Editing a minibinder against TIGAR

The target was the fructose-2,6-bisphosphatase TIGAR from Thoracicalcarea: MASNPTKTGINPLQKPSSVSRPTPVMAVSFYVRLVRHGETDANVRRVVESHTPTPLNEVGRRQADALGAAWRAEGVSFHRVLSSDTTRAMETCQRALAAAGRPAPQPQPEPMLRERDVGQMAGLTYDEARRRWGDSQEADHCPAGSELPAAARLRAGRFFDRLVDELAAEGCDGAEVAVFSHAGLLHFLLQQLQQQHRLQLSAALLPAGELHFCHNTGQTRLHVRRGSDGELAISCEFLHRDDHLTGDLAPTVYLMPSLGKIPRDSVGVDKPFEECMAGDA

The starting minibinder had this sequence: MKEEKRKEFRKIFEQAAKKVAKEFAKADKDDLDKLFEYLRSVLKDAVNKIIELFGDEEDDPEFEKEIHEPYKEIMEEFIKKIEEAEEERRR

This is the structural model for those sequences.
């Protein structure tokens, strides 16, 4: 009897050459700190930066130094440091580590930590870009040739998974890792982790019920745990913390995707504001 | 008039899409991040070439849309394929 295999009835013996291996399973935990780079003149002028090599301005350098001073007071030691390879992220990383005043590994430049490539939006003000393409967080509103939001989320998630696998393979129980990147990419990463059901952000962490953008040198600390079943559980110890910025550096607004700028002193009337601040103190 | 320009930029874009599909088909799954970045750069260069050649119509919203839709469709297809490969790798 002749059999007529269809294209969809591919012979099971024709397997790909690569073999998928389960990740070695260890009951380990480690901590990842996500940091947005310090202020640039483009941030002040509300100019879209994307891949542009803008340096830190004087405020941005002070912000990075203040972050490092906070890490010094905390006594933080990093097992690994990774940074977007852009000038502003590398400068933030180098200054914060220097101000922390403890031995640290050499920062690993990481192109996967670059801000979203927004194509023709780069160099325009946010108002000009919005007039031409609308809200570029939507795929239909991206300039041709730009990195789609779904692509940026995928890139961020793949970076994170690779980092977790490397740390687990090294047996780095209790390690602290610093990751320096950009507001947009860090926002995409947190969205990706939520969409995968690996991370839940409690309402107490969300100033107006929505995930806000990280302020310059703001930091998020994630506790990453992998059980013997190989599943990841990620808890957020603090989100976009920036209380190292005091005096004239202190932020006065939250940047919200749907609500824009919200004065910080107007938030927390209905939320346990003191609980969020007590957790930091 | 726009029909002749549309044919020409479609050729540029189709050549880039064929190059991308060929490279994706023979790629080793071990370095999906570099592969995806390369594929995106090829399509981005094609878009930039189209804009350079036909940029006099840059203010036309129909022109921007005509470039964007095929770019988006191709990129979304590759995103999906990479997501599928990642799910297979995890299990």
């Amino acid at each position: 009897m002749a059999s007529n295999p269809t294209k969809t009835g591919i012979n099971p013996l024709q397997k790909p050459s690569s073999v998928s291996r389960p990740t070695p399973v260890m009951a380990v935990s480690f901590y990842v700190r996500l940091v947005r780079h310090g202020e640039t003149d483009a941030n002040v002028r509300r100019v879209v930066e994307s891949h542009t090599p803008t340096p830190l301005n004087e405020v941005g350098r002070r912000q990075a130094d203040a972050l490092g001073a906070a890490w010094r007071a905390e006594g933080v030691s990093f097992h690994r440091v990774l940074s977007s390879d852009t000038t502003r992220a590398m400068e933030t990383c180098q200054r914060a580590l220097a101000a922390a005043g403890r031995p640290a590994p050499q920062p690993q430049p990481e192109p996967m930590l670059r801000e979203r490539d927004v194509g023709q939006m780069a160099g325009l003000t946010y108002d000009e870009a919005r007039r031409r393409w609308g809200d570029s967080q939507e795929a239909d509103h991206c300039p041709a040739g730009s990195e789609l939001p779904a692509a940026a989320r995928l890139r961020a998630g793949r970076f994170f998974d690779r980092l977790v696998d490397e740390l687990a393979a090294e047996g780095c129980d209790g390690a602290e890792v610093a990751v320096f990147s950009h507001a947009g990419l860090l926002h995409f990463l947190l969205q990706q982790l939520q969409q995968q059901h690996r991370l839940q952000l409690s309402a107490a962490l969300l100033p107006a019920g929505e995930l806000h953008f990280c302020h310059n040198t703001g930091q998020t600390r994630l506790h990453v745990r992998r059980g013997s079943d190989g599943e990841l559980a990620i808890s957020c110890e603090f989100l976009h913390r920036d209380d190292h910025l005091t005096g004239d550096l202190a932020p006065t607004v939250y940047l919200m995707p749907s609500l824009g700028k919200i004065p910080r002193d107007s938030v927390g009337v209905d939320k346990p504001f003191e609980e969020c601040m007590a957790g930091d103190a | 008039m726009k029909e002749e320009k549309r044919k020409e930029f479609r050729k540029i874009f189709e050549q880039a899409a064929k190059k991308v599909a060929k490279e994706f088909a023979k790629a080793d799954k071990d370095d999906l991040d570099k592969l995806f970045e390369y594929l995106r750069s090829v399509l981005k260069d094609a878009v930039n070439k189209i804009i350079e050649l036909f940029g006099d119509e840059e203010d036309d919203p129909e022109f921007e849309k005509e470039i964007h839709e095929p770019y988006k469709e191709i990129m979304e297809e590759f995103i999906k394929k990479i997501e599928e490969a990642e799910e297979e790798r995890r299990r």

However plausible they seem, all the structures and binding effects described here were computed, not measured.

With the first round's edit, p.Glu64Leu, predicted affinity fell sharply. Glu64, on the binder's third helix, had hydrogen-bonded to target Trp133 and the backbone of target Ala144. A leucine side chain could make neither bond and only grazed target Arg132, which probably explained the loss. The starting design remained the incumbent.

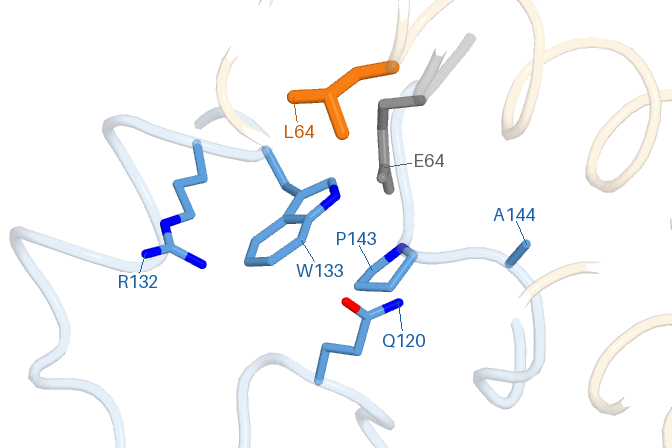
The p.Glu64Leu edit near target Arg132, Trp133 and Ala144, with the old side chain gray, the new one orange and target residues blue. Throughout, dashed lines are the polar contacts of just the one model drawn; the text counts only contacts that most of the models share.

Round two altered the binder by p.Asp33Tyr, and its modelled grip stayed about the same. On the second helix, Asp33 had rested against target Met112 and formed a salt bridge with target Arg158. Tyrosine lay against target Leu154, Arg155 and Arg158, so broader packing may have offset the lost charge pair. The edit was not kept.

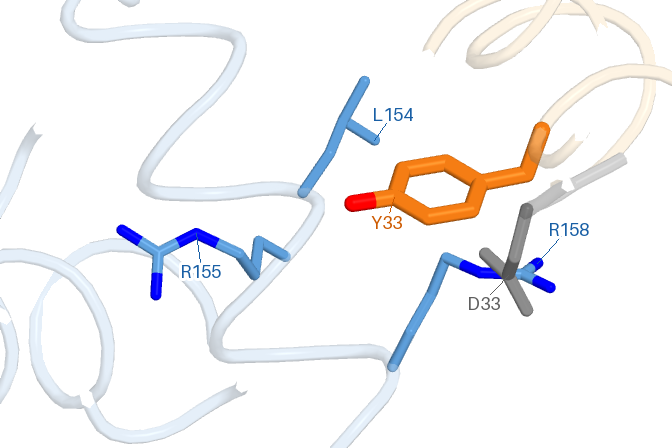
The p.Asp33Tyr edit beside target Leu154, Arg155 and Arg158, with the old binder superposed on the new pose.

The p.Ile79Val variant of round three was predicted to associate about as readily as the incumbent, which stayed. The smaller third-helix side chain still met target Ala150 and Ala151 and, in a shifted pose, also reached Leu154. This hydrophobic patch apparently accommodated either branched residue.

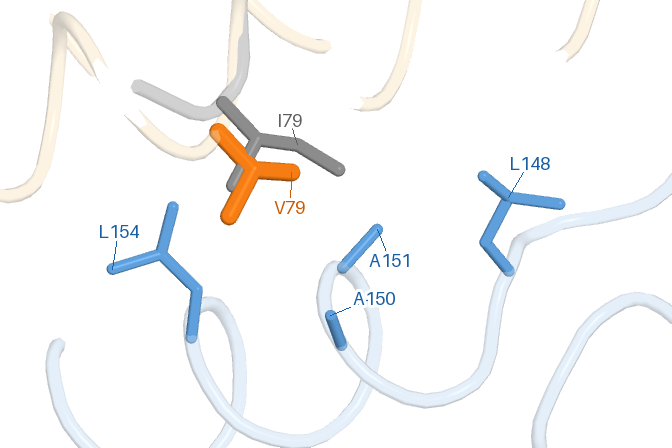
The p.Ile79Val edit among target Leu148, Ala150, Ala151 and Leu154.

With p.Arg40Met in round four, computed affinity decreased, and the edit was dropped. From the second helix, Arg40 had lain against target Asp117 and Glu147, forming a salt bridge with the former. Methionine kept only the Glu147 contact, suggesting that this acidic patch favored a positive charge over a merely long side chain.

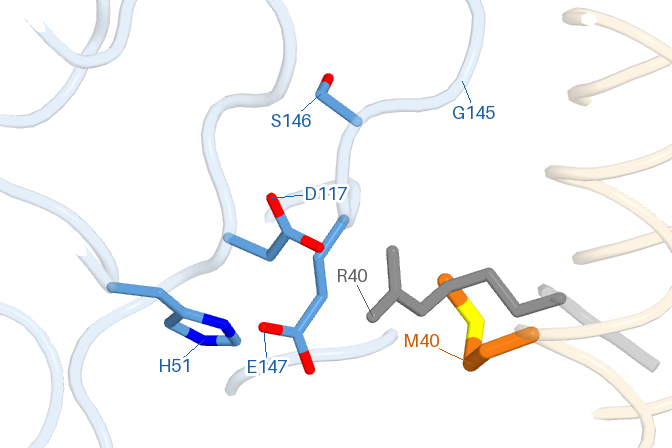
The p.Arg40Met edit near target Asp117 and Glu147.

Round five introduced p.Tyr71Thr, which greatly loosened the predicted grip and was discarded. Tyr71, on the third helix, had covered target Gly145 and Ser146 and hydrogen-bonded to their backbone. Threonine also has a hydroxyl but was probably too short to do the same job. The variant could not be placed reliably, so its contacts were unknown.

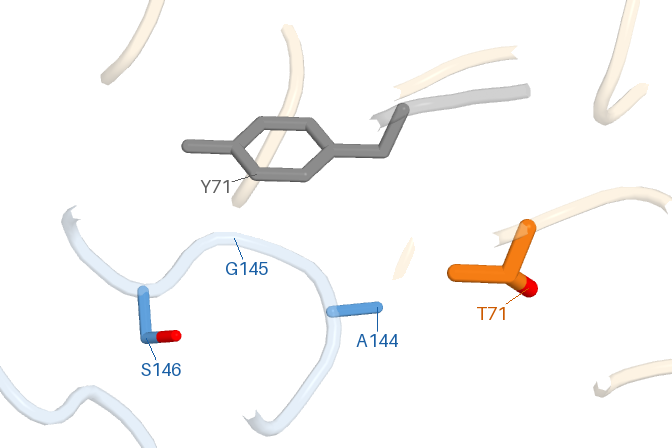
The p.Tyr71Thr variant superposed on the earlier pose, beside target Ala144, Gly145 and Ser146.

In round six, the p.Val47Met variant was expected to associate far less readily than the incumbent and was set aside. Both side chains reached from the second helix to target Ala144 and Gly145, although binder His68 lost its hydrogen bond to the backbone of target Cys142. Methionine may have been too long for this close approach, but the contacts did not account for so large a drop.

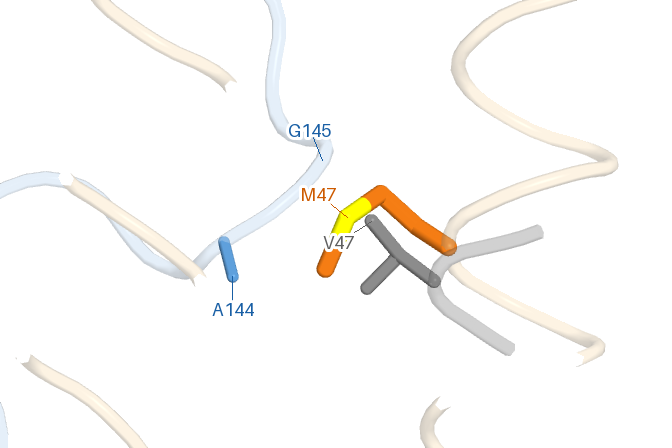
The p.Val47Met edit beside target Ala144 and Gly145.

With p.Glu64Ala in round seven, predicted affinity dropped steeply, and the incumbent stood. Alanine made no lasting contact, the bonds to target Trp133 and Ala144 disappeared, and the pose moved. Since both a large and a small nonpolar residue had fared badly here, the likeliest cause was loss of the carboxylate.

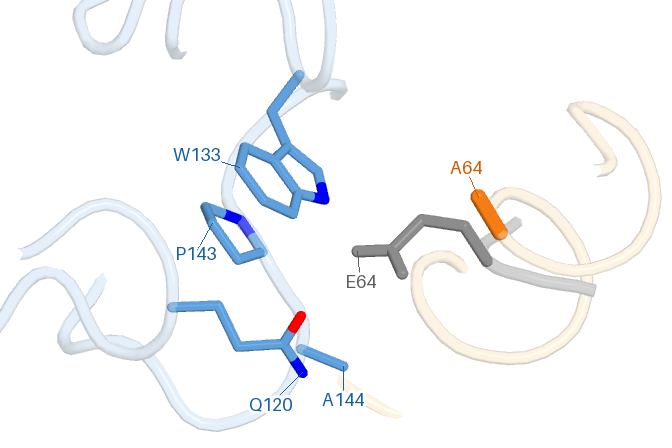
The p.Glu64Ala edit near target Trp133, Pro143 and Ala144.

Round eight changed the binder by p.Arg90Glu, leaving its computed hold much as it was. At the end of the third helix, Arg90 had paired with target Asp161 while sitting near the similarly charged target Arg198. Glutamate engaged neither consistently, so an attraction and a repulsion may have been removed together. The edit was not carried forward.

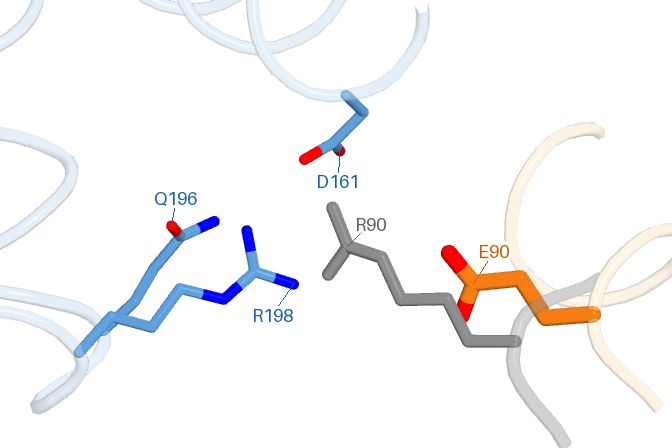
The p.Arg90Glu edit near target Asp161, Gln196 and Arg198.

The p.Arg89Tyr variant of round nine was predicted to bind much less readily and was rejected. Arg89, on the third helix, had made no persistent contact with the target, and the variant yielded no trustworthy pose. The contacts offered no explanation.

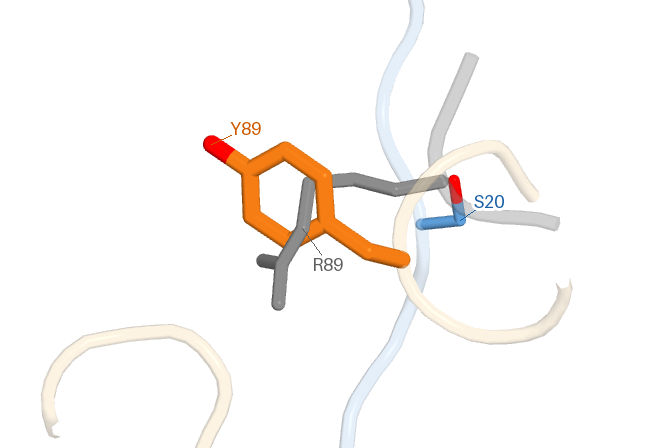
The p.Arg89Tyr variant superposed on the earlier pose, with target Ser20.

With p.Ala25Asn in round ten, predicted affinity increased, and the variant became the incumbent. Ala25, on the first helix, had had no stable partner, whereas asparagine rested against target Gln14 and hydrogen-bonded to its backbone. The pose shifted, and binder Phe24 and Lys81 both met target Leu13. Engaging the target's N-terminal loop seemed to outweigh losing the bond from binder His68 to target Cys142.

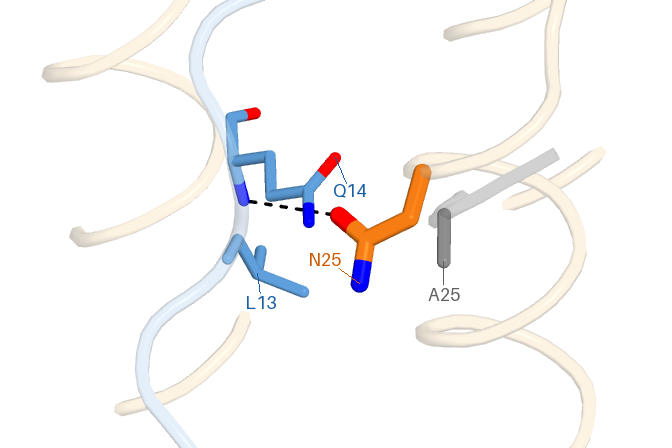
The p.Ala25Asn edit beside target Leu13 and Gln14.

Round eleven added p.Ala17Trp to the new incumbent and weakened its modelled grip, so the edit was dropped. Ala17, on the first helix, had only brushed target Thr8 and Ile10, while tryptophan lay against target Pro5, Ile10 and Leu13. The added packing did not explain the decline, though fitting a bulky ring against this loop may have carried a cost.

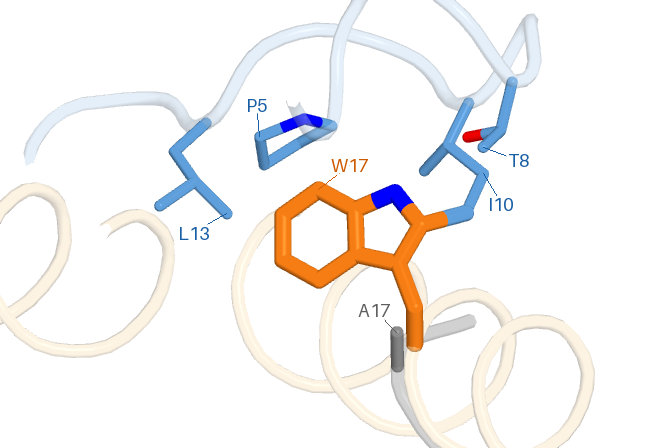
The p.Ala17Trp edit among target Pro5, Thr8, Ile10 and Leu13.

In round twelve, the p.Lys18Asn variant was expected to associate about as readily as the incumbent and was not retained. Lys18, on the first helix, had had no regular target partner, and asparagine hydrogen-bonded to the backbone of target Asn11. That bond may have done little more than replace one to water.

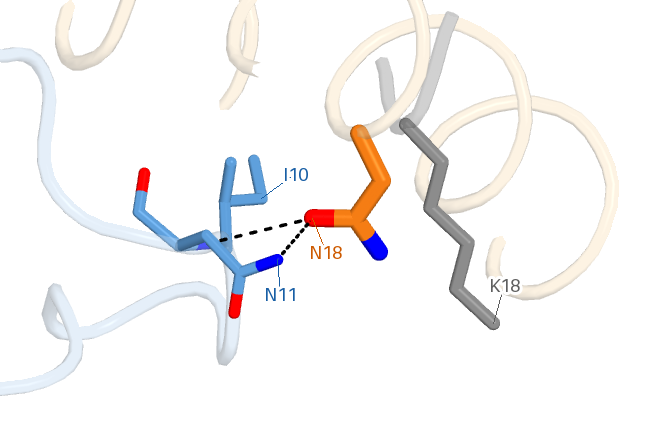
The p.Lys18Asn edit beside target Ile10 and Asn11.

With p.Glu86Asp in round thirteen, computed affinity rose, and the edit joined p.Ala25Asn in the incumbent. Both acids formed a salt bridge from the third helix to target Arg158, so the contacts showed no reason for the gain. Aspartate, one methylene shorter, perhaps made the same pairing with less flexibility to give up.

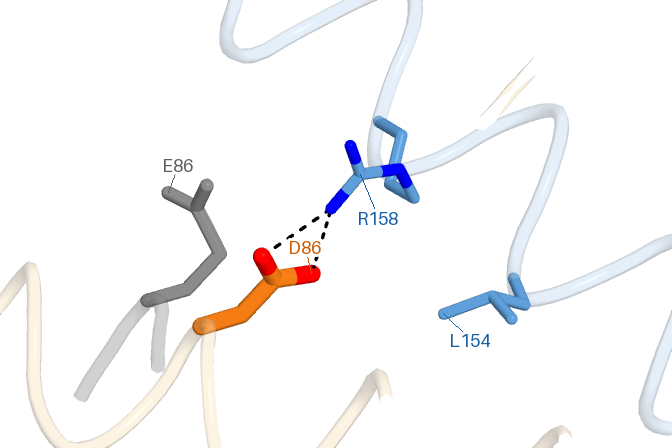
The p.Glu86Asp edit near target Leu154 and Arg158.

Round fourteen brought p.Ile67Arg, which slackened the predicted grip severely and was discarded. Ile67, on the third helix, had sat against target Ala144, whereas arginine only skimmed that residue and target Gln120. The pose moved, binder Asp59 paired with target Arg132, and binder His68 regained its bond to target Cys142. These gains apparently could not make up for replacing a compact hydrophobic contact with a long, charged side chain.

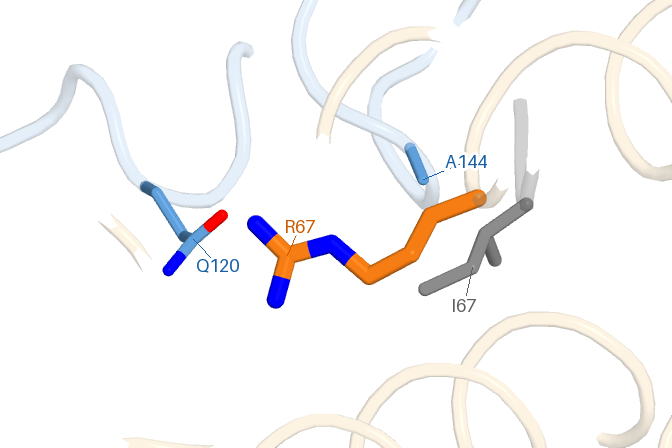
The p.Ile67Arg edit near target Gln120 and Ala144.

Round fifteen tried p.Lys18Asn on the incumbent that now carried Asp86, and the variant was predicted to associate about equally well. Unlike lysine, asparagine touched target Ile10 and bonded to the backbone of target Asn11. In a shifted pose, binder Ala17, Phe24 and Asn25 gained contacts with target Ile10, Pro16 and Pro12, respectively. Extra contact with this loop again brought no clear benefit, and the edit was left out.

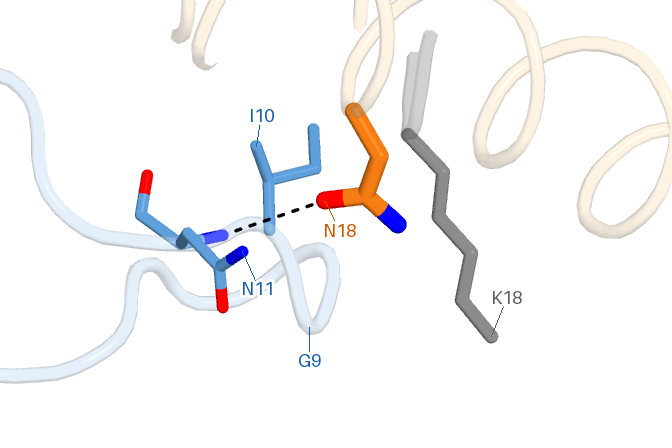
The p.Lys18Asn edit beside target Gly9, Ile10 and Asn11.

With p.Lys72Arg in round sixteen, predicted affinity stayed roughly level, and the incumbent was kept. From the third helix, Lys72 had touched target Ala139 and Leu148 and formed a salt bridge with target Asp140. Arginine retained only the Leu148 contact, but binder Glu69 no longer sat close to Asp140, so relief of that repulsion may have balanced the loss.

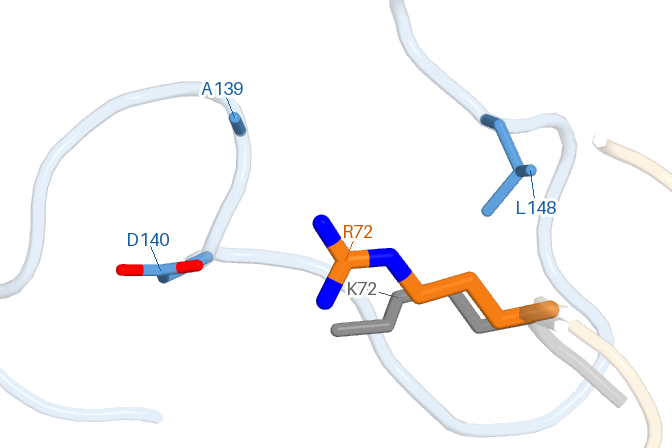
The p.Lys72Arg edit near target Ala139, Asp140 and Leu148.

The best design overall was p.Ala25Asn + p.Glu86Asp, which had a confidently modelled interface and was predicted to bind better than the starting design: MKEEKRKEFRKIFEQAAKKVAKEFNKADKDDLDKLFEYLRSVLKDAVNKIIELFGDEEDDPEFEKEIHEPYKEIMEEFIKKIEEADEERRR

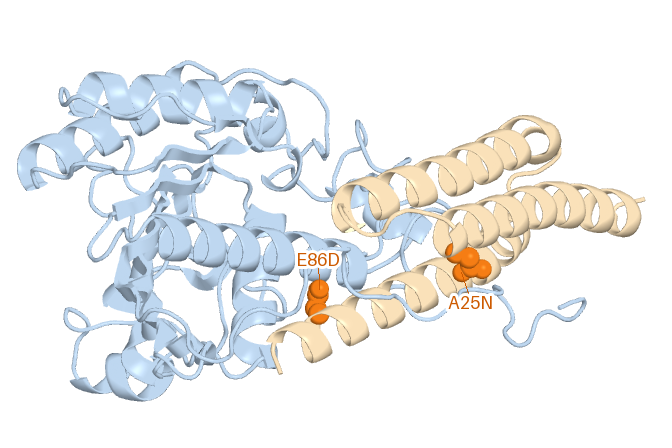
The whole final complex, with the target pale blue, the binder pale orange and the side chains of p.Ala25Asn + p.Glu86Asp as orange spheres.

Above all, the predictions favored a close fit to the target loop around Ala144, Gly145 and Ser146. On the binder, that meant a hydrogen-bonding carboxylate at position 64, a tyrosine reaching the target backbone at 71, and branched hydrophobic residues at 47 and 67. They also favored a positive charge at binder position 40, facing target Asp117, and the shorter acid at 86, facing target Arg158.

Asparagine was preferred over alanine at binder position 25, probably because its amide could bond to the backbone of the target's N-terminal loop. Its partners varied, from target Gln14 at first to Gly9 and Asn11 in the final model, so the exact geometry was uncertain. Binder positions 18, 33, 72, 79 and 90 each tolerated the one alternative tried.

The predictions argued against giving the binder nonpolar residues at 64 or 40, a short side chain at 71, a longer one at 47, arginine at 67, or large aromatics at 17 and 89. Added contacts alone were a poor guide to better predicted binding.